Reshaping a nanobody against a 2Fe-2S ferredoxin

The target is a 2Fe-2S ferredoxin from Alteromonadaceae, a small iron-sulfur electron carrier. The nanobody sits against a short helical stretch and the loops around it.

Target sequence: MTIIKYVDAENNVTEVEAETGESIMSLAVNNMVDGIVGECGGAQACATCHCYLDNKYAKHFSEMSEMEEAMLESAPQRTETSRLSCQLMLKDDTPDIEVSLPSSQY

Starting nanobody: QVQLVESGGGLVRPGGSLRLSCAASGSTSYINPMGWYRQAPGKQRELVARINKKGMIEYADSVKGRFTISRDNAKNAVYLQMNSLKPEDTAVYYCNAFSSGEDPAEYWGQGTQVTVSS

This is the structural model for those sequences.
Amino acid sequence: MTIIKYVDAENNVTEVEAETGESIMSLAVNNMVDGIVGECGGAQACATCHCYLDNKYAKHFSEMSEMEEAMLESAPQRTETSRLSCQLMLKDDTPDIEVSLPSSQY
Amino acid sequence: QVQLVESGGGLVRPGGSLRLSCAASGSTSYINPMGWYRQAPGKQRELVARINKKGMIEYADSVKGRFTISRDNAKNAVYLQMNSLKPEDTAVYYCNAFSSGEDPAEYWGQGTQVTVSS
């Protein structure tokens, strides 16, 4: 059973069982996790699914596309570990993943 | 594509009740959380209540104990029973739904006015 941990800016942890074929964004929204929005539904036309992915997890996901990078330039709290969670797709062999959430998506 | 249709808004006196309904139509197989947001003039849109397919429910603190959300998964319909209405509940109420799957998308209804006034 694979667990996805969402850690908000106040260090509250929400744990959700992973579902293959969902993005980390969609899994969070389906399970009503606070702090992830998805206004564009993952179309990379907004940055409201912003999260932080520690480099140790990066190998489990696709590299950041030029479109994702461009959208992250508009993210208010972008750091070097920033990703759009709608681009982080869960697979059958994905291990337990932890993502951190910014204090605001706006 | 998903369409959300709200009904049940109106004018009511303080202490009264209203029931809002929202029905989803179209490509509804992957709809999961559904709920209600509201926006009063000059204020930000705020969550009122939401419910997912598993029956997990979240309420805004300001409505706990007065509002009850319910859902019919077979019909993809969500209902909001609003009791003990106060003037501060006056707002446009929007149905909201998220559909996951290959083409995730958020959907909004056009909104229904609720006015609580003597």

Every structure and outcome here is computed, and none has been checked by experiment. Numbering runs sequentially along each chain, with no antibody scheme.

At the start, the binder's CDR3 lays Phe98 against target Met25, Ser26 and Val29, while its Ser100 hydrogen-bonds to target Glu22 and Asn30. CDR1 meets the same helix, and CDR2 gathers around target Met32. Each round alters the best design so far, called the parent sequence.

Round 1 makes p.Phe98Leu in CDR3, and predicted binding is greatly reduced. Leucine is still hydrophobic, but lacks the broad ring that covers target Met25, Ser26 and Val29. The variant cannot be placed reliably, so the need for that ring is an inference.

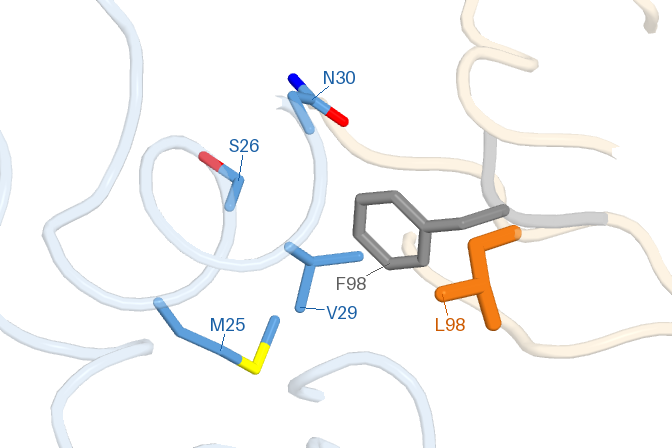
The p.Phe98Leu change by target Met25, Ser26, Val29 and Asn30, with the old side chain gray, the new one orange and target residues blue. Throughout, dashed lines are the polar contacts of just the one model drawn; some don't hold up in repeat predictions, and the text doesn't count them.

Round 2 tries p.Arg50Asn/p.Phe98Leu/p.Glu106Tyr, which is far inferior by the score. In the parent, CDR2's Arg50 forms a salt bridge with target Asp34, and CDR3's Glu106 grazes target Gly38 and Glu39. No dependable complex emerges, and since Leu98 is damaging alone, the other changes cannot be judged.

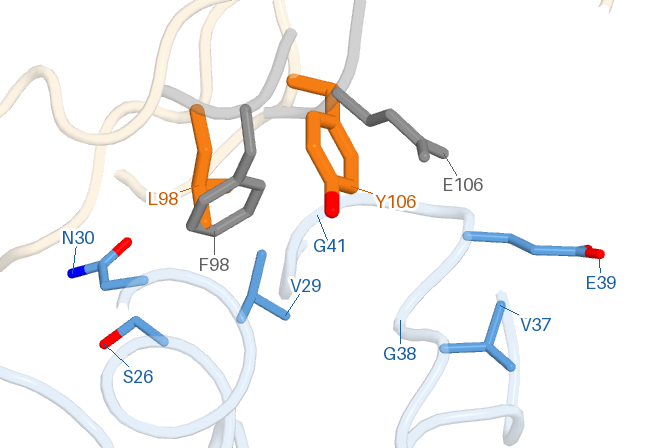
The p.Phe98Leu/p.Glu106Tyr changes near target Ser26, Val29, Gly38 and Glu39.

With p.Pro104Ala in round 3, the predicted effect is negative. This CDR3 proline only brushes target Met25, Ser26 and Gly41, yet the variant's placement becomes uncertain. Proline restricts the backbone, so it may help hold the loop's shape.

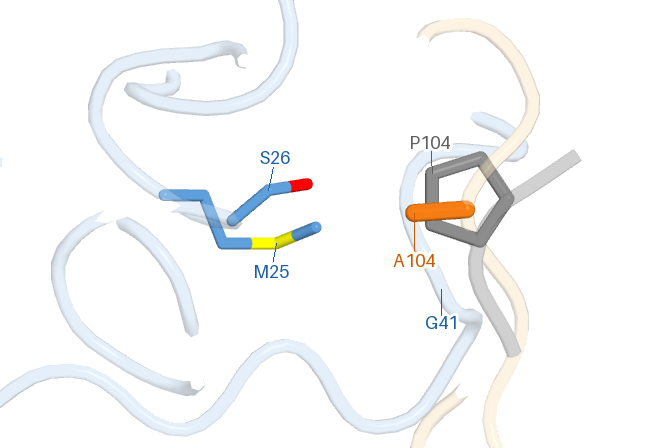
The p.Pro104Ala change beside target Met25, Ser26 and Gly41.

Round 4 rewrites that stretch with p.Pro104Ile/p.Ala105Ile/p.Glu106Gln, and predicted binding is reduced. Ile104 settles against target Met25, Ser26, Val29 and Ala45, while Ile105 and Gln106 contribute little contact. CDR1 gains contacts too, but binder Phe98 leaves target Met25 and Ser26, and Ser100 loses its bond to target Glu22. The new packing seems to displace more valuable interactions.

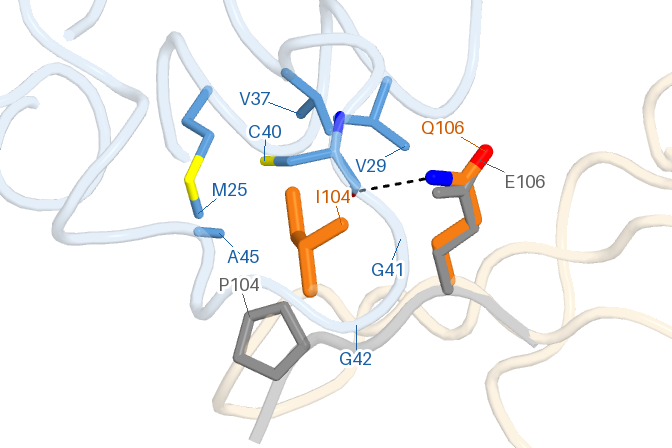
The p.Pro104Ile/p.Glu106Gln changes near target Met25, Val29, Gly41 and Ala45, with the old binder laid onto the new pose.

In round 5, p.Asn52Ala/p.Phe98Leu/p.Gly101Ser has a strongly negative predicted effect. Alanine cannot reproduce the hydrogen bond from CDR2's Asn52 to the backbone of target Asn30. The complex is unresolved, however, and Leu98 alone could account for that.

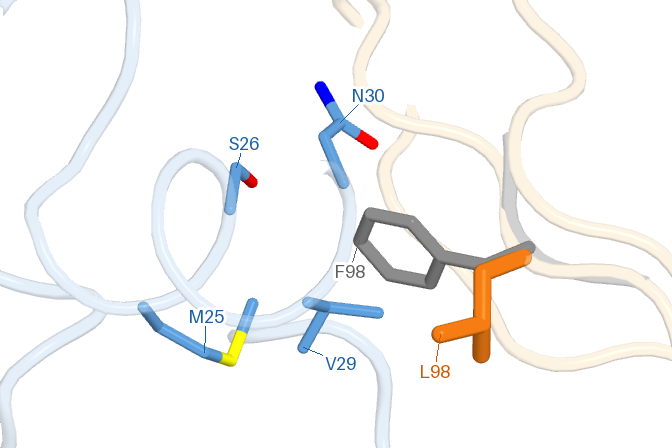
The p.Phe98Leu change by target Met25, Ser26 and Val29, with the variant laid onto the earlier pose.

Round 6 brings p.Asn32Leu/p.Glu58Asn/p.Ala105Asn, and predicted binding is sharply reduced. Removing CDR2's Glu58 should ease repulsion from target Asp34, but CDR1 also trades the polar Asn32, which rests on target Asn30, for a hydrophobic group. With no trustworthy structure, the blame cannot be divided.

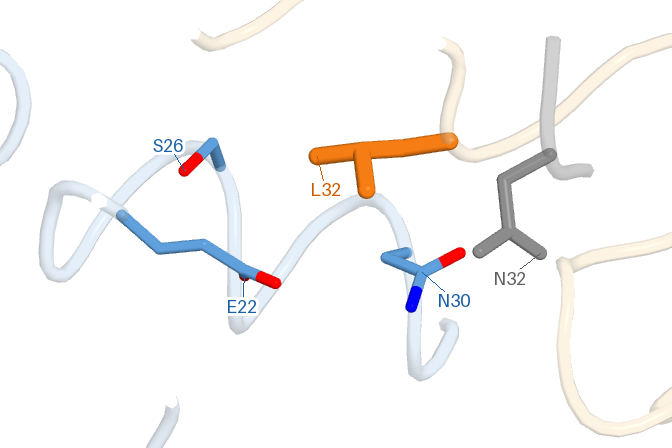
The p.Asn32Leu change near target Glu22, Ser26 and Asn30.

The CDR3 change in round 7, p.Gly101Leu, is far inferior by the score. Gly101 just reaches target Glu22, and the leucine variant finds no clear seat. The loop may need glycine's flexibility or lack room for a side chain.

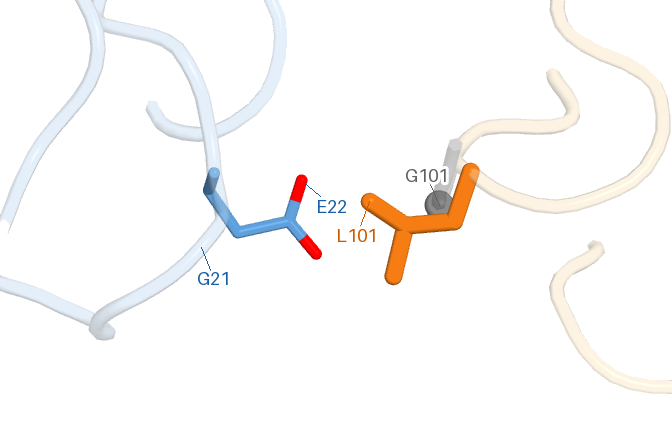
The p.Gly101Leu change by target Gly21 and Glu22, with the variant laid onto the earlier pose.

Round 8 tests p.Ala105Tyr, and predicted binding is essentially unchanged. Both side chains merely skim target Gly41, suggesting that this CDR3 position tolerates bulk without using it. The parent sequence keeps alanine.

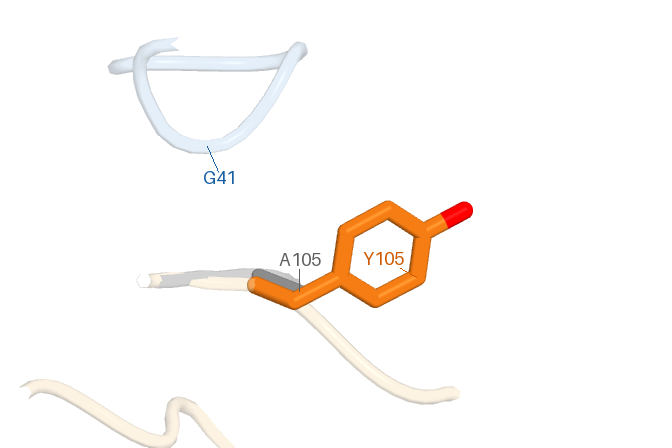
The p.Ala105Tyr change beside target Gly41.

For p.Asn32Asp in round 9, the predicted effect is strongly negative. The side chain that rests on target Asn30 keeps its size but gains a negative charge, and no reliable arrangement results. Repulsion from this acidic target is plausible, as is the loss of the amide's hydrogen-bond donor.

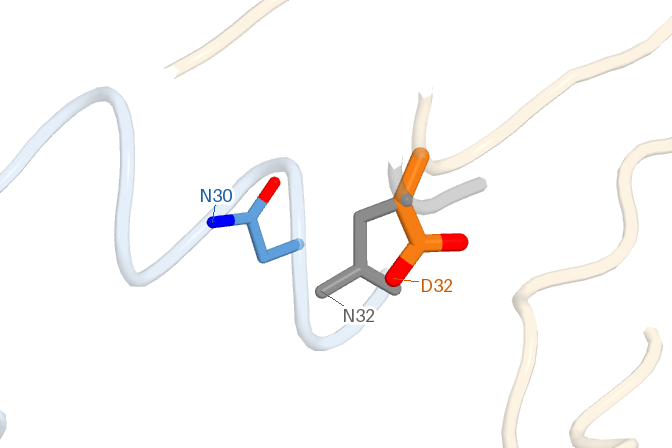
The p.Asn32Asp change beside target Asn30.

Round 10 makes p.Glu106Lys, and predicted binding is improved. The glutamate hardly engages target Gly38 and Glu39, whereas lysine hydrogen-bonds to the backbone of target Val37. Both that bond and the removal of a negative charge near an acidic loop may help. Lys106 enters the parent sequence.

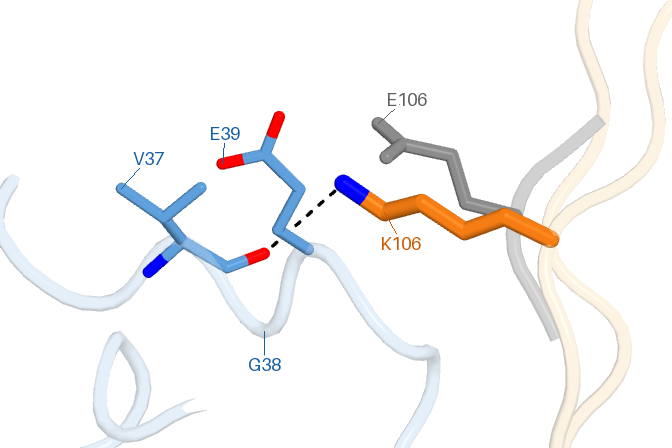
The p.Glu106Lys change by target Val37, Gly38 and Glu39.

Round 11 applies p.Met56Thr/p.Phe98Leu, which is far inferior to the new parent by the score. CDR2's Met56 now only brushes target Asn31 and Met32, while Phe98 still covers the helix. The variant has no convincing placement, and the missing ring is again the likeliest cause.

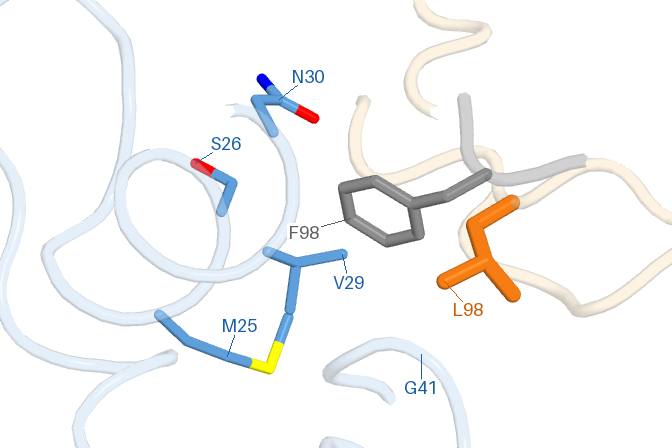
The p.Phe98Leu change among target Met25, Ser26, Val29 and Gly41.

In round 12, p.Asn52Val/p.Pro104Thr/p.Ala105Ser leaves predicted binding greatly reduced. Valine cannot make Asn52's side-chain bond to the target Asn30 backbone, and CDR3 loses its proline as well. Either loss could matter, but the modelled complex is too uncertain to say.

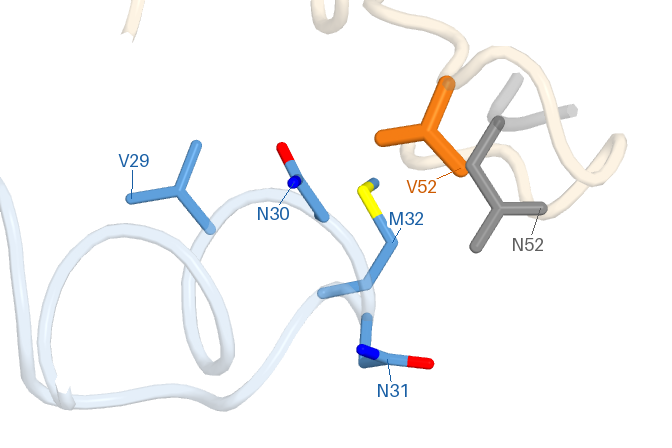
The p.Asn52Val change near target Val29, Asn30, Asn31 and Met32.

Round 13 introduces p.Ser100Tyr, with a large negative predicted effect. The small serine bonds to both target Glu22 and Asn30. Tyrosine carries its hydroxyl much farther out and probably cannot fit the same space, though no reliable structure shows this.

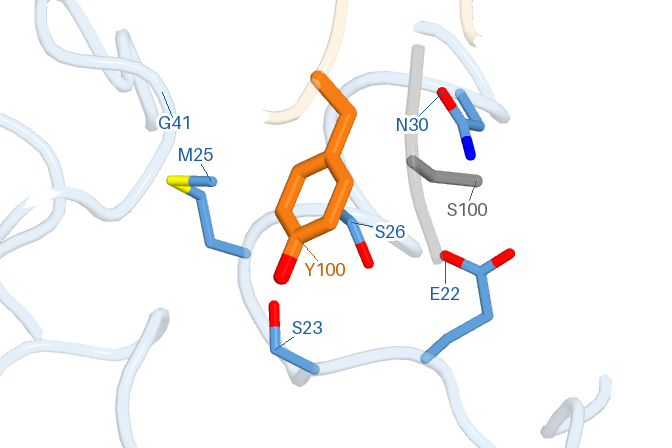
The p.Ser100Tyr change near target Glu22, Ser26 and Asn30.

The CDR2 pair in round 14, p.Asn52Ser/p.Ile57Ser, is far inferior by the score. Ile57 has only glancing contact with target Met32, while serine at 52 may be too short to reach the target Asn30 backbone. The binder's position becomes doubtful, as in every round that replaces Asn52, though that residue is never changed alone.

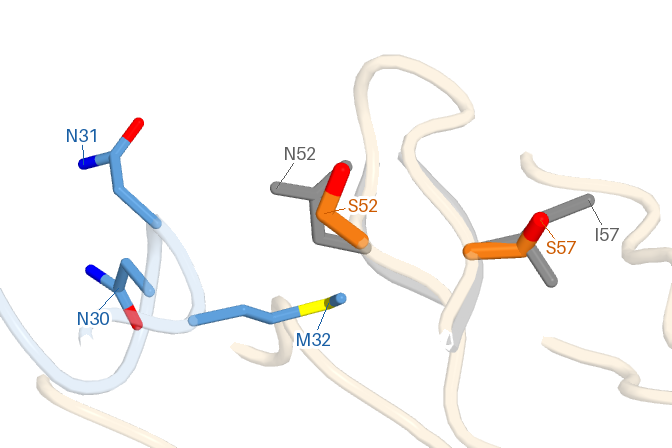
The p.Asn52Ser/p.Ile57Ser changes by target Asn30, Asn31 and Met32.

Round 15 combines p.Met56Arg/p.Ile57Tyr/p.Lys106Trp and is superior by the score. Where methionine made light contact, Arg56 lies against target Met32 and hydrogen-bonds to its backbone. Tyr57 stays peripheral. Trp106 gives up lysine's bond to target Val37, but leans on target Val29 and bonds to the Gly38 backbone.

Elsewhere, binder Pro33 shifts from target Asn30 to Met32, Glu58 also meets that methionine, and Asn32 bonds to the target Asn30 backbone. Arginine and tryptophan each pair a large surface with a hydrogen-bond donor, which may suit this site, but no single change can claim the gain. All three carry forward.

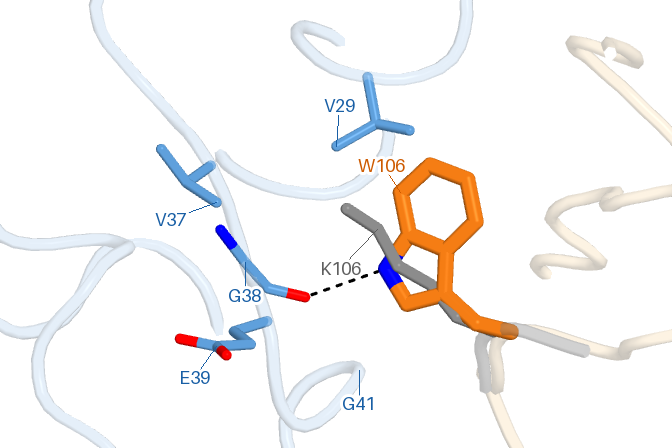
The p.Lys106Trp change near target Val29, Val37, Gly38 and Glu39.

Round 16 tries p.Phe98His/p.Pro104Tyr/p.Ala105Leu, and predicted binding is heavily reduced. Histidine offers target Met25, Ser26 and Val29 a smaller, more polar ring, and the loop again loses its proline. Without a credible complex, these effects cannot be separated.

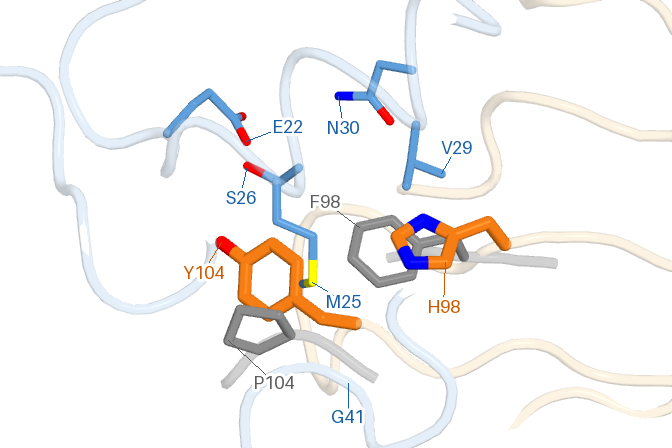
The p.Phe98His/p.Pro104Tyr changes near target Met25, Ser26, Val29 and Gly41.

With p.Pro33Leu/p.Phe98Tyr in round 17, the predicted effect is positive. Tyr98 preserves the ring's contacts with target Met25, Ser26 and Val29, then extends to Gly41 and hydrogen-bonds to its backbone. In CDR1, Leu33 keeps contact with target Val29 and Met32 and adds a backbone hydrogen bond to Asn30, plausibly through the amide hydrogen that proline lacks.

Binder Arg56 now bonds to the target Asn31 backbone, Pro104 meets target Gly42, and Glu58 no longer sits close to target Asp34, although Asn32 loses its bond to the target backbone. Both changes join the parent sequence, their separate shares unknown.

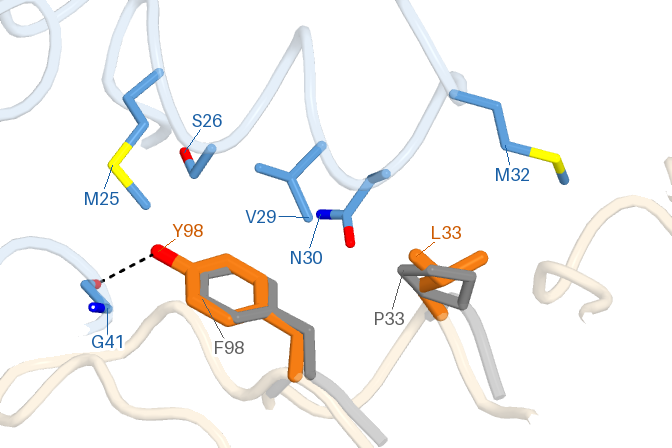
The p.Pro33Leu/p.Phe98Tyr changes by target Met25, Val29, Asn30, Met32 and Gly41.

Round 18 makes p.Pro104Val, and predicted binding is reduced. Valine lies against target Gly41 and Gly42 just as proline does, so the contacts do not explain the drop. A role in loop shape would fit every replacement tried here.

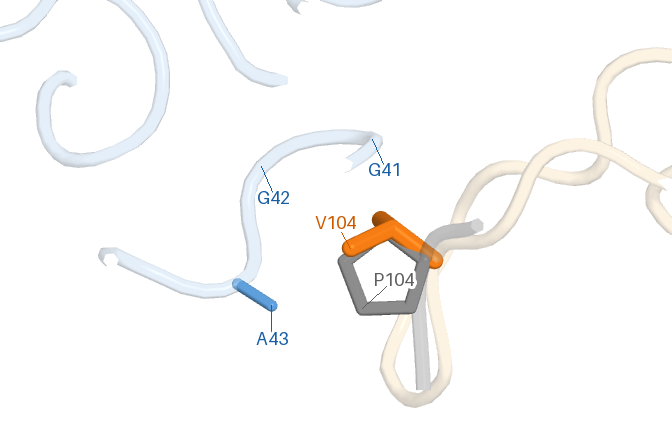
The p.Pro104Val change beside target Gly41, Gly42 and Ala43.

The best design is the one from round 17, carrying p.Pro33Leu/p.Met56Arg/p.Ile57Tyr/p.Phe98Tyr/p.Glu106Trp relative to the start. It is far superior to the starting nanobody by the score, though confidence in its predicted interface is only moderate.

Final sequence: QVQLVESGGGLVRPGGSLRLSCAASGSTSYINLMGWYRQAPGKQRELVARINKKGRYEYADSVKGRFTISRDNAKNAVYLQMNSLKPEDTAVYYCNAYSSGEDPAWYWGQGTQVTVSS

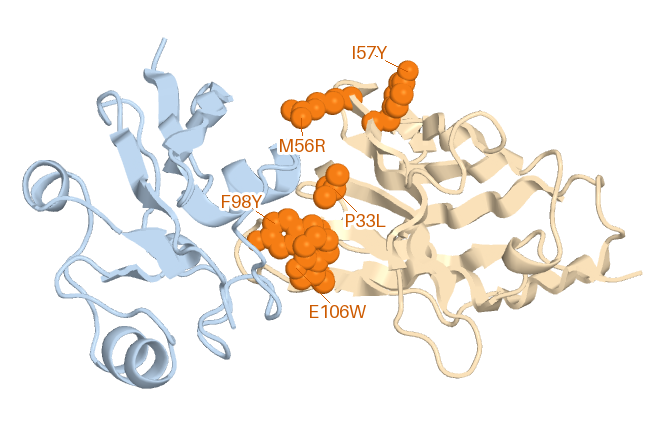
The whole final complex, with the target pale blue, the binder pale orange and side chains that differ from the start as orange spheres.

The predictions favor a binder that covers target Met25, Val29 and Met32 while offering hydrogen bonds to the nearby backbone. Binder position 98 suits phenylalanine or tyrosine, with tyrosine also reaching target Gly41. At 106, a donor is preferred to glutamate, and the best design's tryptophan adds contact with target Val29. Binder Leu33, Arg50, Asn52, Arg56 and Glu58 surround target Met32, with Asn52 and Arg56 bonding to the backbone at the helix end. Small polar side chains fit at binder 32 and 100, next to target Asn30 and Glu22, and binder Lys54 forms a salt bridge with target Glu19.

The same predictions argue against leucine at binder 98, an acid at 32, bulk at 100 or 101, and replacing Pro104. They also favor keeping Asn52, on less direct evidence, while a larger side chain at 105 shows no benefit.